User: A phenylalanine sits in a loop of my target, a DUF3006 domain-containing protein, just past a strand of charged residues. What does this site want from a nanobody?

Target: MTEEVRCWLVERDFYDEDLVTLVYATPDGSRHVTQQRSTALLMKESVTAAIDVERDRLTAVTEDERERYAREAKRMASSHDPDDDV

Starting nanobody: QLQLVESGGGLVQAGGSLRLSCTASGFTAAMGWFRQGPGKEREFVASIDLYPGDTYYADSVKGRFTISRDNAKNTLYLQMNSLKSEDTAVYYCAATKRLFPSLLTKEEGYDYWGKGTRVTVSS

Predicted starting complex, target first:
């Protein structure tokens, strides 16, 4: 599969003062991808509201998180263009 | 386990001011205040996130309450001015390390909760 899927920022997970994991999810909340940033870099440079990711690189969202991620992704998509800084 | 301890509650006359504090035992990505008045559901009051550093307020407190945090002390503050009898409640500090942008004004966005501090506004 070479198809790309649009994923929207749904979470910033701050493990500690130094490292944050950004979570991007599909609008239905079923699949996701993560990126890591230093906290210092994130505070200096924003990221975009969405990214386009090859479907093969997406991982299934756990059942417990699907509804939350779907809600977050849909809200992000309704309030931003994909290239908006967030 | 992250722990949150509120302080600063008390009895105050309407029109008066009070400042609440909440000290976290460690790092937090966002913190907020919720309150539960007599016979009411707990409601959002104000929150502040570490990134991008925005503040959020319930409509009922905008212009009267100010949220702030001192990151060096891991301490959250709520300055409450022009207090009304409707502000009588137990005020809860809440915090999270997992920041969901749309949940910063909702209870479900916060994983850690204090025991609350009581504020009574007399007429």
């Amino acid at each position: 599969m070479t198809e790309e899927v649009r994923c929207w920022l749904v979470e910033r997970d701050f493990y500690d003062e130094d490292l944050v994991t950004l979570v991007y999810a599909t609008p239905d909340g079923s699949r996701h991808v993560t990126q890591q940033r230093s906290t210092a870099l994130l505070m200096k440079e924003s990221v975009t509201a969405a990214i386009d990711v090859e479907r093969d690189r997406l991982t299934a969202v756990t059942e417990d998180e699907r509804e939350r991620y779907a809600r977050e992704a849909k809200r992000m998509a309704s309030s931003h263009d994909p290239d908006d800084d967030v | 386990q992250l722990q949150l301890v509120e302080s600063g509650g008390g009895l105050v006359q309407a029109g008066g001011s009070l400042r609440l504090s909440c000290t976290a035992s460690g790092f937090t990505a966002a913190m907020g205040w919720f309150r539960q008045g007599p016979g009411k559901e707990r409601e959002f009051v104000a929150s502040i996130d570490l990134y991008p550093g925005d503040t959020y307020y319930a409509d009922s407190v905008k212009g009267r309450f100010t949220i702030s945090r001192d990151n060096a002390k891991n301490t959250l503050y709520l300055q409450m001015n022009s207090l009304k009898s409707e502000d009588t409640a137990v005020y809860y500090c809440a915090a999270t390390k997992r920041l969901f942008p749309s949940l910063l004004t909702k209870e479900e966005g916060y994983d850690y909760w204090g025991k609350g501090t009581r504020v009574t506004v007399s007429s």

Expert: That is the target's Phe14, preceded by Glu11, Arg12 and Asp13. Target helices add Leu42, Met43, Arg68, Tyr69, Glu72 and Arg75 to the site. Numbering is sequential along each chain, with no antibody scheme. All structures and outcomes here are computed predictions, untested by experiment. Each round is compared with the incumbent, the best design so far.

User: True or false: relative to the starting nanobody, leucine in place of Tyr51 would favor binding.

Expert: False; predicted binding is about the same, so tyrosine stays. From the binder's CDR2 loop, it rests against the target's Arg12, Leu42 and Met43 and hydrogen bonds to the Leu42 backbone. Leucine touches Phe14 and Leu42, and that nonpolar contact may offset what is lost.

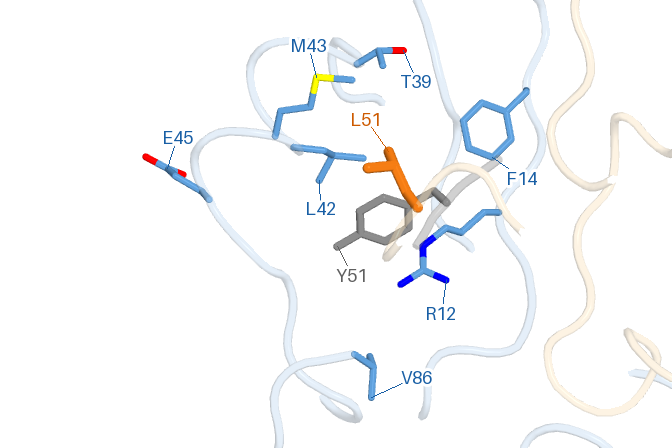
Leucine (orange, new) in place of binder Tyr51 (gray, old), with target residues in blue, including Arg12, Phe14, Leu42 and Met43. Dashes in these pictures mark polar contacts in a single prediction; a bond that most other predictions lack is treated as absent in the text.

User: True or false: with lysine in place of Arg98, the nanobody no longer binds as well.

Expert: True, it is predicted to bind less well. Arg98, in CDR3, forms salt bridges with the target's Glu11 and Glu65. The lysine variant cannot be placed reliably despite keeping the charge, which suggests that arginine's broad, hydrogen-bonding tip matters.

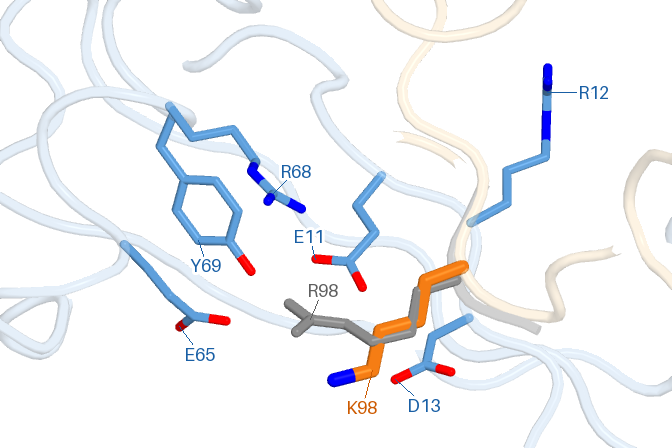
Lysine in place of Arg98, with target Glu11, Asp13 and Glu65.

User: Is aspartate in place of Pro101 predicted to be an improvement?

Expert: Yes, and it becomes the incumbent. This CDR3 proline only grazes the target's Val10 and Glu72, whereas aspartate forms a salt bridge with Arg75. The charge pair plausibly outweighs a lost contact between binder Arg98 and target Asp13.

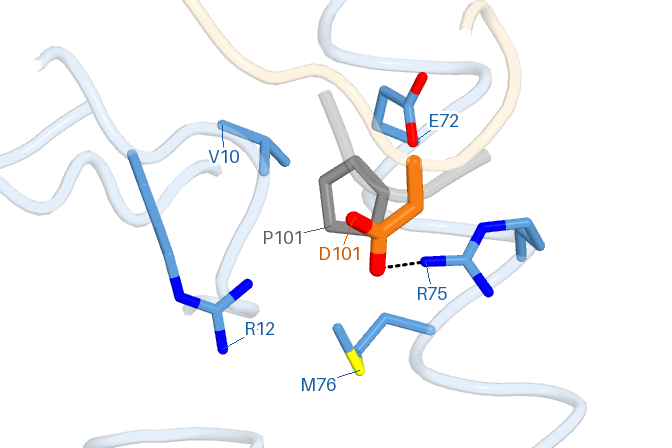
Aspartate in place of Pro101, with target Val10, Glu72 and Arg75.

User: Can a variant with methionine in place of Asp101 out-bind the incumbent?

Expert: No, it falls short in the prediction, with no dependable binding geometry. Neutral methionine cannot keep the salt bridge to target Arg75, a likely reason.

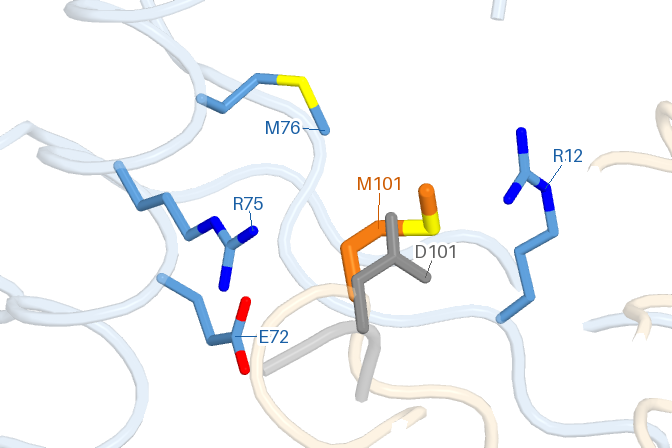
Methionine in place of Asp101, with target Arg12, Glu72 and Arg75.

User: True or false: leucine in place of Ala29, with alanine in place of Leu99, would favor binding.

Expert: False; the pair is predicted to disfavor it. In the incumbent, Ala29 of CDR1 touches target Phe14, while Leu99 of CDR3 lies against target Arg12, their backbones hydrogen bonded. The variant's placement is uncertain. Crowding at 29 or lost packing at 99 could be responsible.

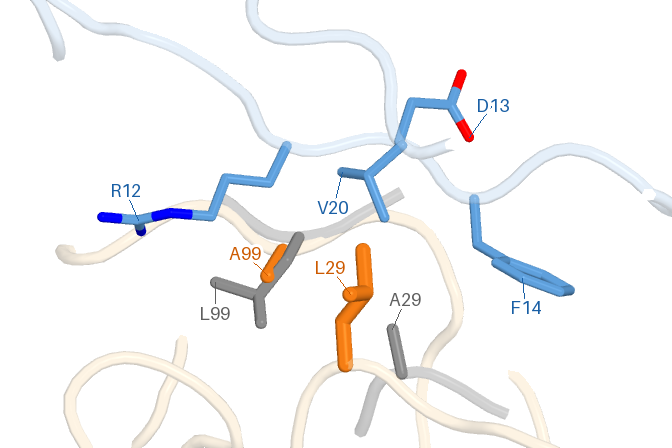
Leucine in place of Ala29 and alanine in place of Leu99, with target Arg12 and Phe14.

User: True or false: with glutamine in place of Arg98 and aspartate in place of Leu103, binding no longer matches the incumbent's.

Expert: True, modelled binding is far worse, and no trustworthy pose emerges. Glutamine lacks the charge for Arg98's salt bridges, and aspartate replaces a nonpolar CDR3 side chain that leans on target Arg68. Their shares of the loss cannot be separated.

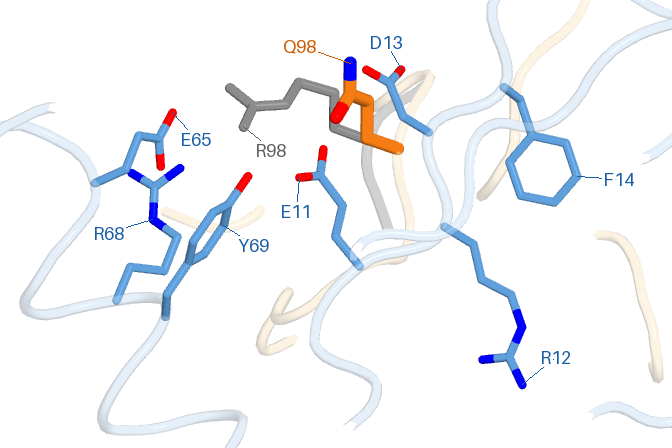
Glutamine in place of Arg98, laid onto the earlier design's pose, with target Glu11, Glu65 and Arg68.

User: Is glutamate in place of Leu99, with tyrosine in place of Phe100, a predicted improvement?

Expert: No, roughly equal, so neither is kept. Glu99 retains the backbone bond to target Arg12 and packs against Phe14. Tyr100 adds a hydrogen bond to target Glu11 but loses phenylalanine's contact with Tyr69. Elsewhere, packing shifts, and salt bridges from binder Arg98 and Glu108 to target Glu65 and Arg71 disappear. Gains and losses may cancel.

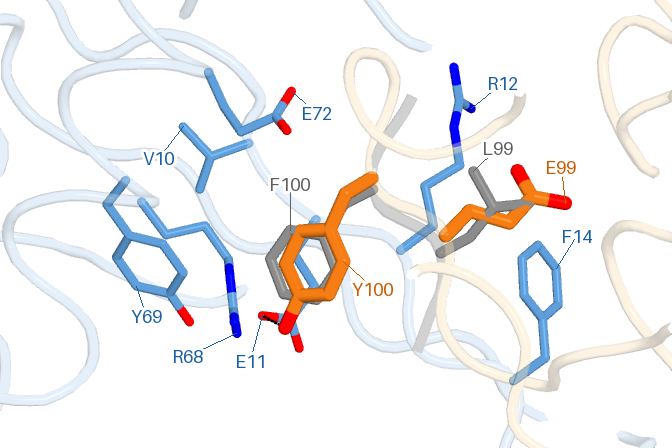
Glutamate in place of Leu99 and tyrosine in place of Phe100, with target Glu11, Arg12, Phe14 and Tyr69.

User: Can a variant with isoleucine in place of Phe100 and proline in place of Glu107 out-bind the incumbent?

Expert: Yes, it is predicted to, and both mutations carry forward. Like phenylalanine, Ile100 nestles against the target's Glu11, Arg68 and Glu72, whose carbon stems offer nonpolar surface, though it misses Tyr69. Position 107, later in CDR3, makes no lasting target contact either way. Binder Lys97, Arg98 and Asp111 now reach target Tyr15, while the bridges to Glu65 and Arg71 go. Neither mutation can be credited alone.

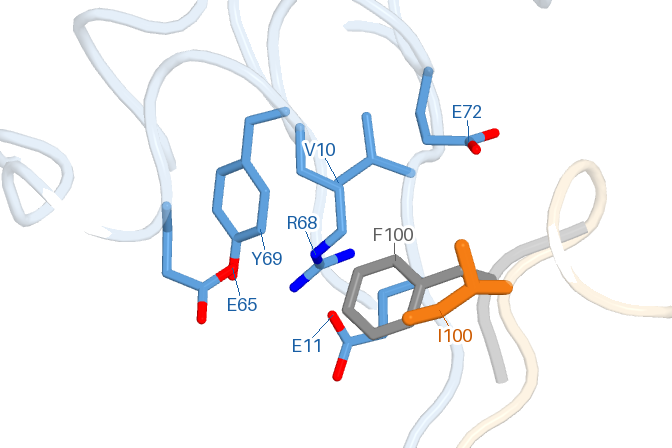
Isoleucine in place of Phe100, with target Glu11, Arg68, Tyr69 and Glu72.

User: True or false: tyrosine in place of Ala29, with valine in place of Lys97, would favor binding.

Expert: False; computed binding is much poorer, with no reliable arrangement. Lys97, in CDR3, bonds backbone to backbone with target Phe14 and touches Tyr15. Valine might disturb that pairing, or tyrosine might crowd Phe14 where alanine fits.

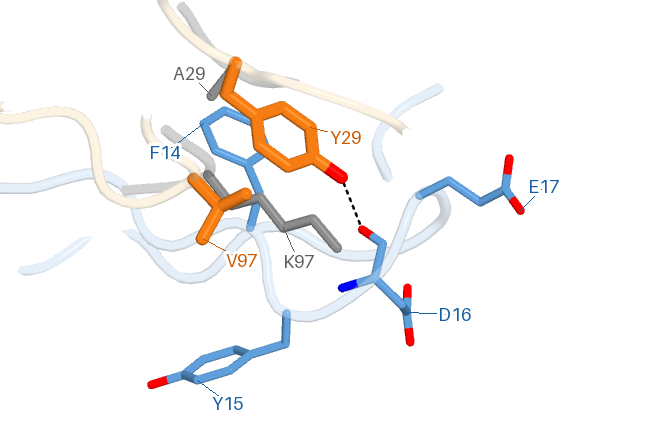
Tyrosine in place of Ala29 and valine in place of Lys97, with target Phe14 and Tyr15.

User: True or false: with aspartate in place of Ala29, the nanobody no longer binds as well.

Expert: True, it is expected to bind far less well, and its pose is unresolved. Alanine's methyl group suits the ring of target Phe14. A larger, charged group would probably have to shed water there without gaining a partner.

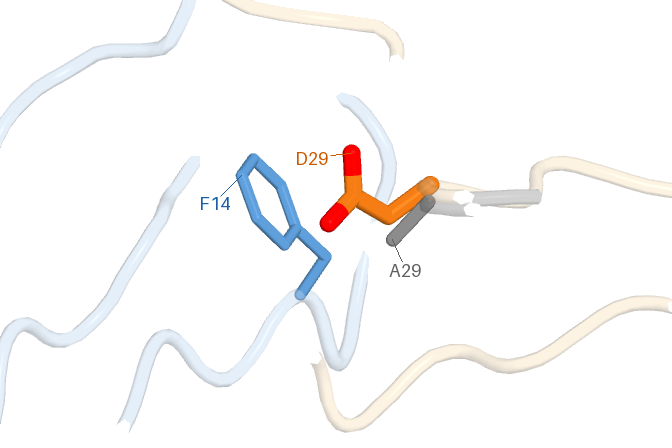
Aspartate in place of Ala29, with target Phe14.

User: On the present incumbent, is leucine in place of Tyr51 a predicted improvement?

Expert: No, roughly equal again, and tyrosine stays. Here it touches the target's Arg12, Leu42, Met43 and Ser46 and hydrogen bonds to the backbone of Glu45 and Ser46. Leucine simply packs against Phe14, Leu42 and Met43, so those hydrogen bonds appear replaceable.

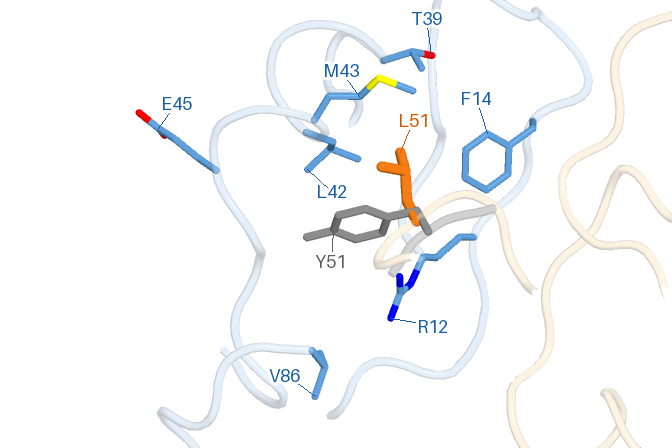
Leucine in place of Tyr51, with target Phe14, Leu42, Met43 and Glu45.

User: Can a variant with arginine in place of Ser102 out-bind the incumbent?

Expert: No, it is predicted to fall far short. This small CDR3 serine hydrogen bonds to target Glu72. Arginine could in principle pair with that acid, but the variant finds no convincing pose. Its bulk, or repulsion from the target's Arg71 and Arg75, may be why.

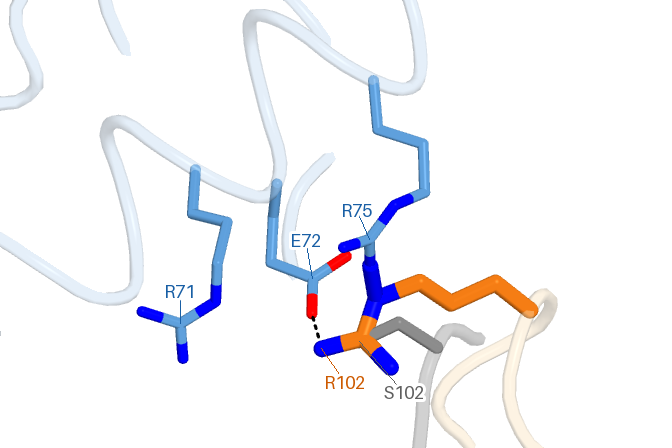
Arginine in place of Ser102, with target Arg71, Glu72 and Arg75.

User: True or false: leucine in place of Ile100 would favor binding.

Expert: False; it is predicted to disfavor binding heavily, leaving the complex ill defined. Isoleucine's contacts with target Glu11, Arg68 and Glu72 do not explain such a drop for an isomer. Shape may matter, but branching near the backbone cannot be the whole story, since phenylalanine and tyrosine both fit in earlier designs.

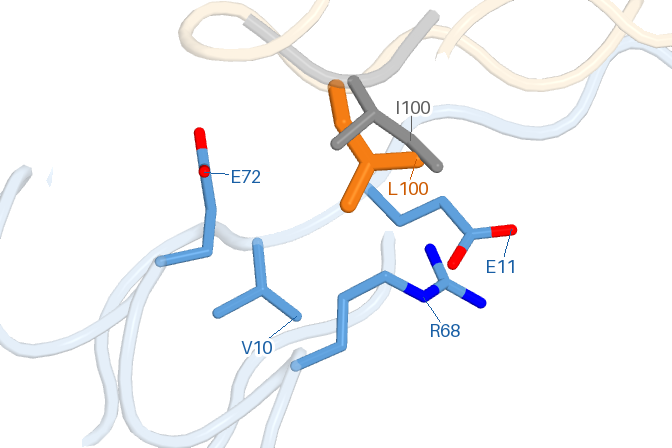
Leucine in place of Ile100, with target Glu11, Arg68 and Glu72.

User: True or false: with tyrosine in place of Leu99, binding no longer matches the incumbent's.

Expert: False; modelled binding is better, making this the new incumbent. Tyrosine keeps the backbone bond to target Arg12 and lies against both Arg12 and Phe14, where the outgoing leucine packs only against Phe14. A broad ring plausibly suits both flat neighbors.

Binder Ile100 also gains target Tyr69, and binder Asp101 forms a salt bridge with Arg12, though close to the like-charged Glu72. Some packing by binder Leu50, Tyr51 and Lys97 is lost.

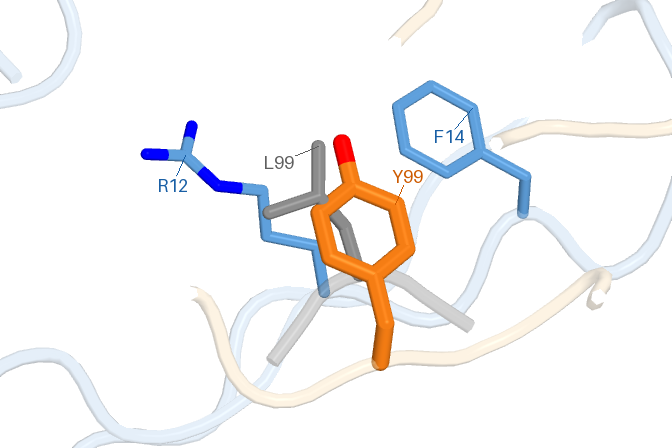
Tyrosine in place of Leu99, with target Arg12 and Phe14.

User: Is proline in place of Phe27 predicted to improve on that?

Expert: No, it is about level, and phenylalanine stays. This CDR1 ring touches the target's Phe14, Asp16 and Glu17, whereas proline holds no consistent contact. That packing seems to contribute little, or proline compensates in a way the contacts do not show.

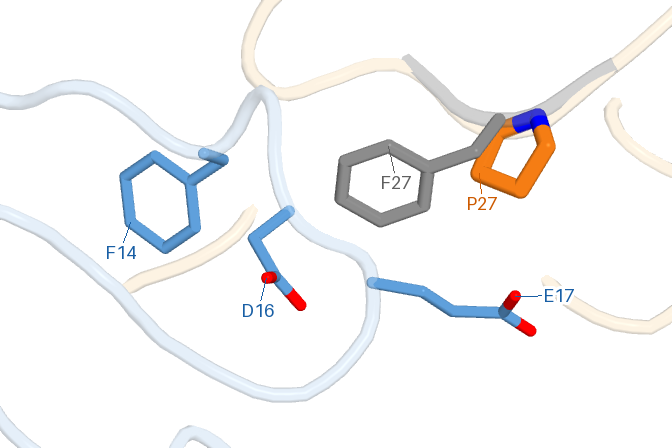
Proline in place of Phe27, with target Phe14, Asp16 and Glu17.

User: Can a variant with tyrosine in place of Arg98 out-bind the incumbent?

Expert: No, its computed binding falls far short, and its position on the target is unclear. Arg98 pairs with target Glu11 and rests against Asp13. Together with the lysine result, this suggests that the acidic strand wants both arginine's charge and its shape.

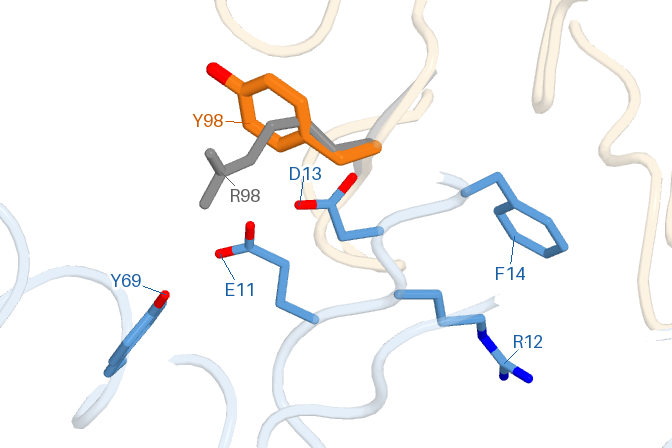
Tyrosine in place of Arg98, with target Glu11 and Asp13.

User: True or false: aspartate in place of Tyr99 would favor binding.

Expert: False; predicted binding is far worse. Aspartate keeps the backbone bond and even adds a salt bridge to target Arg12, but gives up the packing against Arg12 and Phe14. Binder Asp101 loses its own bridge to Arg12, and Ile100 loses target Tyr69. The new charge pair apparently just displaces another, at the price of the ring.

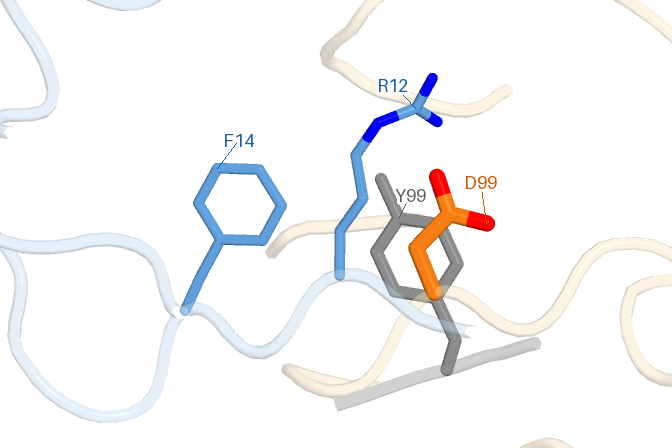
Aspartate in place of Tyr99, with target Arg12 and Phe14.

User: True or false: with histidine in place of Tyr99, the nanobody no longer binds as well.

Expert: True, it is expected to bind less well. Histidine keeps the backbone bond and packing with target Arg12 and adds a hydrogen bond to it, but misses Phe14, while binder Ile100 again loses target Tyr69. The smaller, more polar ring seems unable to span both neighbors.

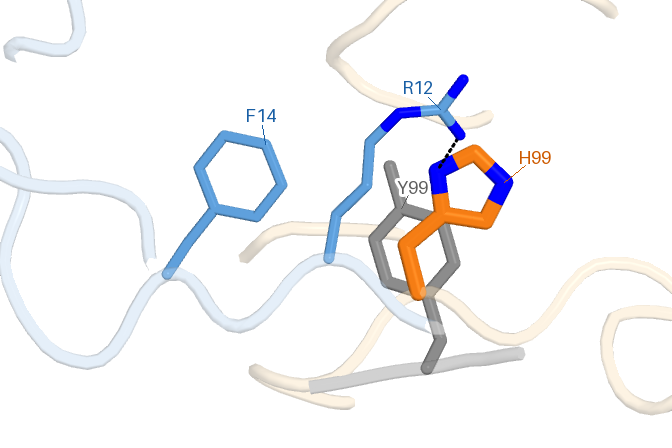
Histidine in place of Tyr99, with target Arg12 and Phe14.

User: Which design is best overall?

Expert: The one with tyrosine in place of Leu99, isoleucine in place of Phe100, aspartate in place of Pro101 and proline in place of Glu107. It is predicted to bind far better than the start, with moderate confidence in the modelled interface.

Final nanobody: QLQLVESGGGLVQAGGSLRLSCTASGFTAAMGWFRQGPGKEREFVASIDLYPGDTYYADSVKGRFTISRDNAKNTLYLQMNSLKSEDTAVYYCAATKRYIDSLLTKPEGYDYWGKGTRVTVSS

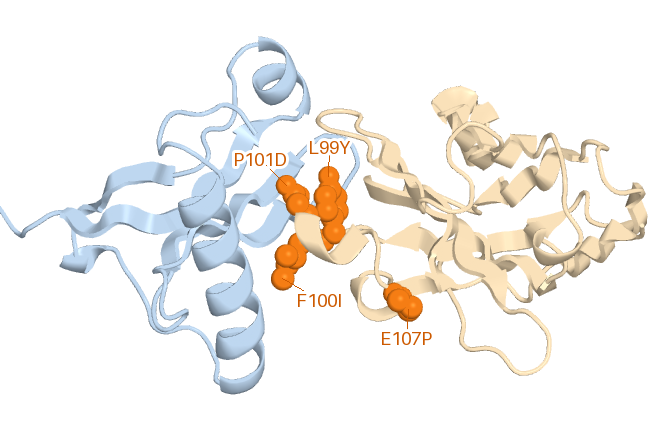
The final complex, target pale blue and binder pale orange, with side chains that differ from the start as orange spheres.

User: So what does this target want from a binder?

Expert: The predictions favor a CDR3 whose backbone pairs with target Phe14 and Arg12 through positions 97 and 99. Along that loop, they favor arginine at 98 for target Glu11, tyrosine at 99 across Arg12 and Phe14, and isoleucine at 100 between Glu11 and the helix bearing Arg68, though its gain comes jointly with Pro107. Aspartate at 101 can pair with a target arginine, and serine at 102 suits target Glu72.

Outside CDR3, they favor keeping alanine at 29 against target Phe14, while 51 accepts leucine and 27 accepts proline. They disfavor charge and possibly bulk at 29, the tested replacements for Arg98, leucine at 100, methionine at 101 and arginine at 102. At 99, they warn against trading broad packing for an extra polar bond.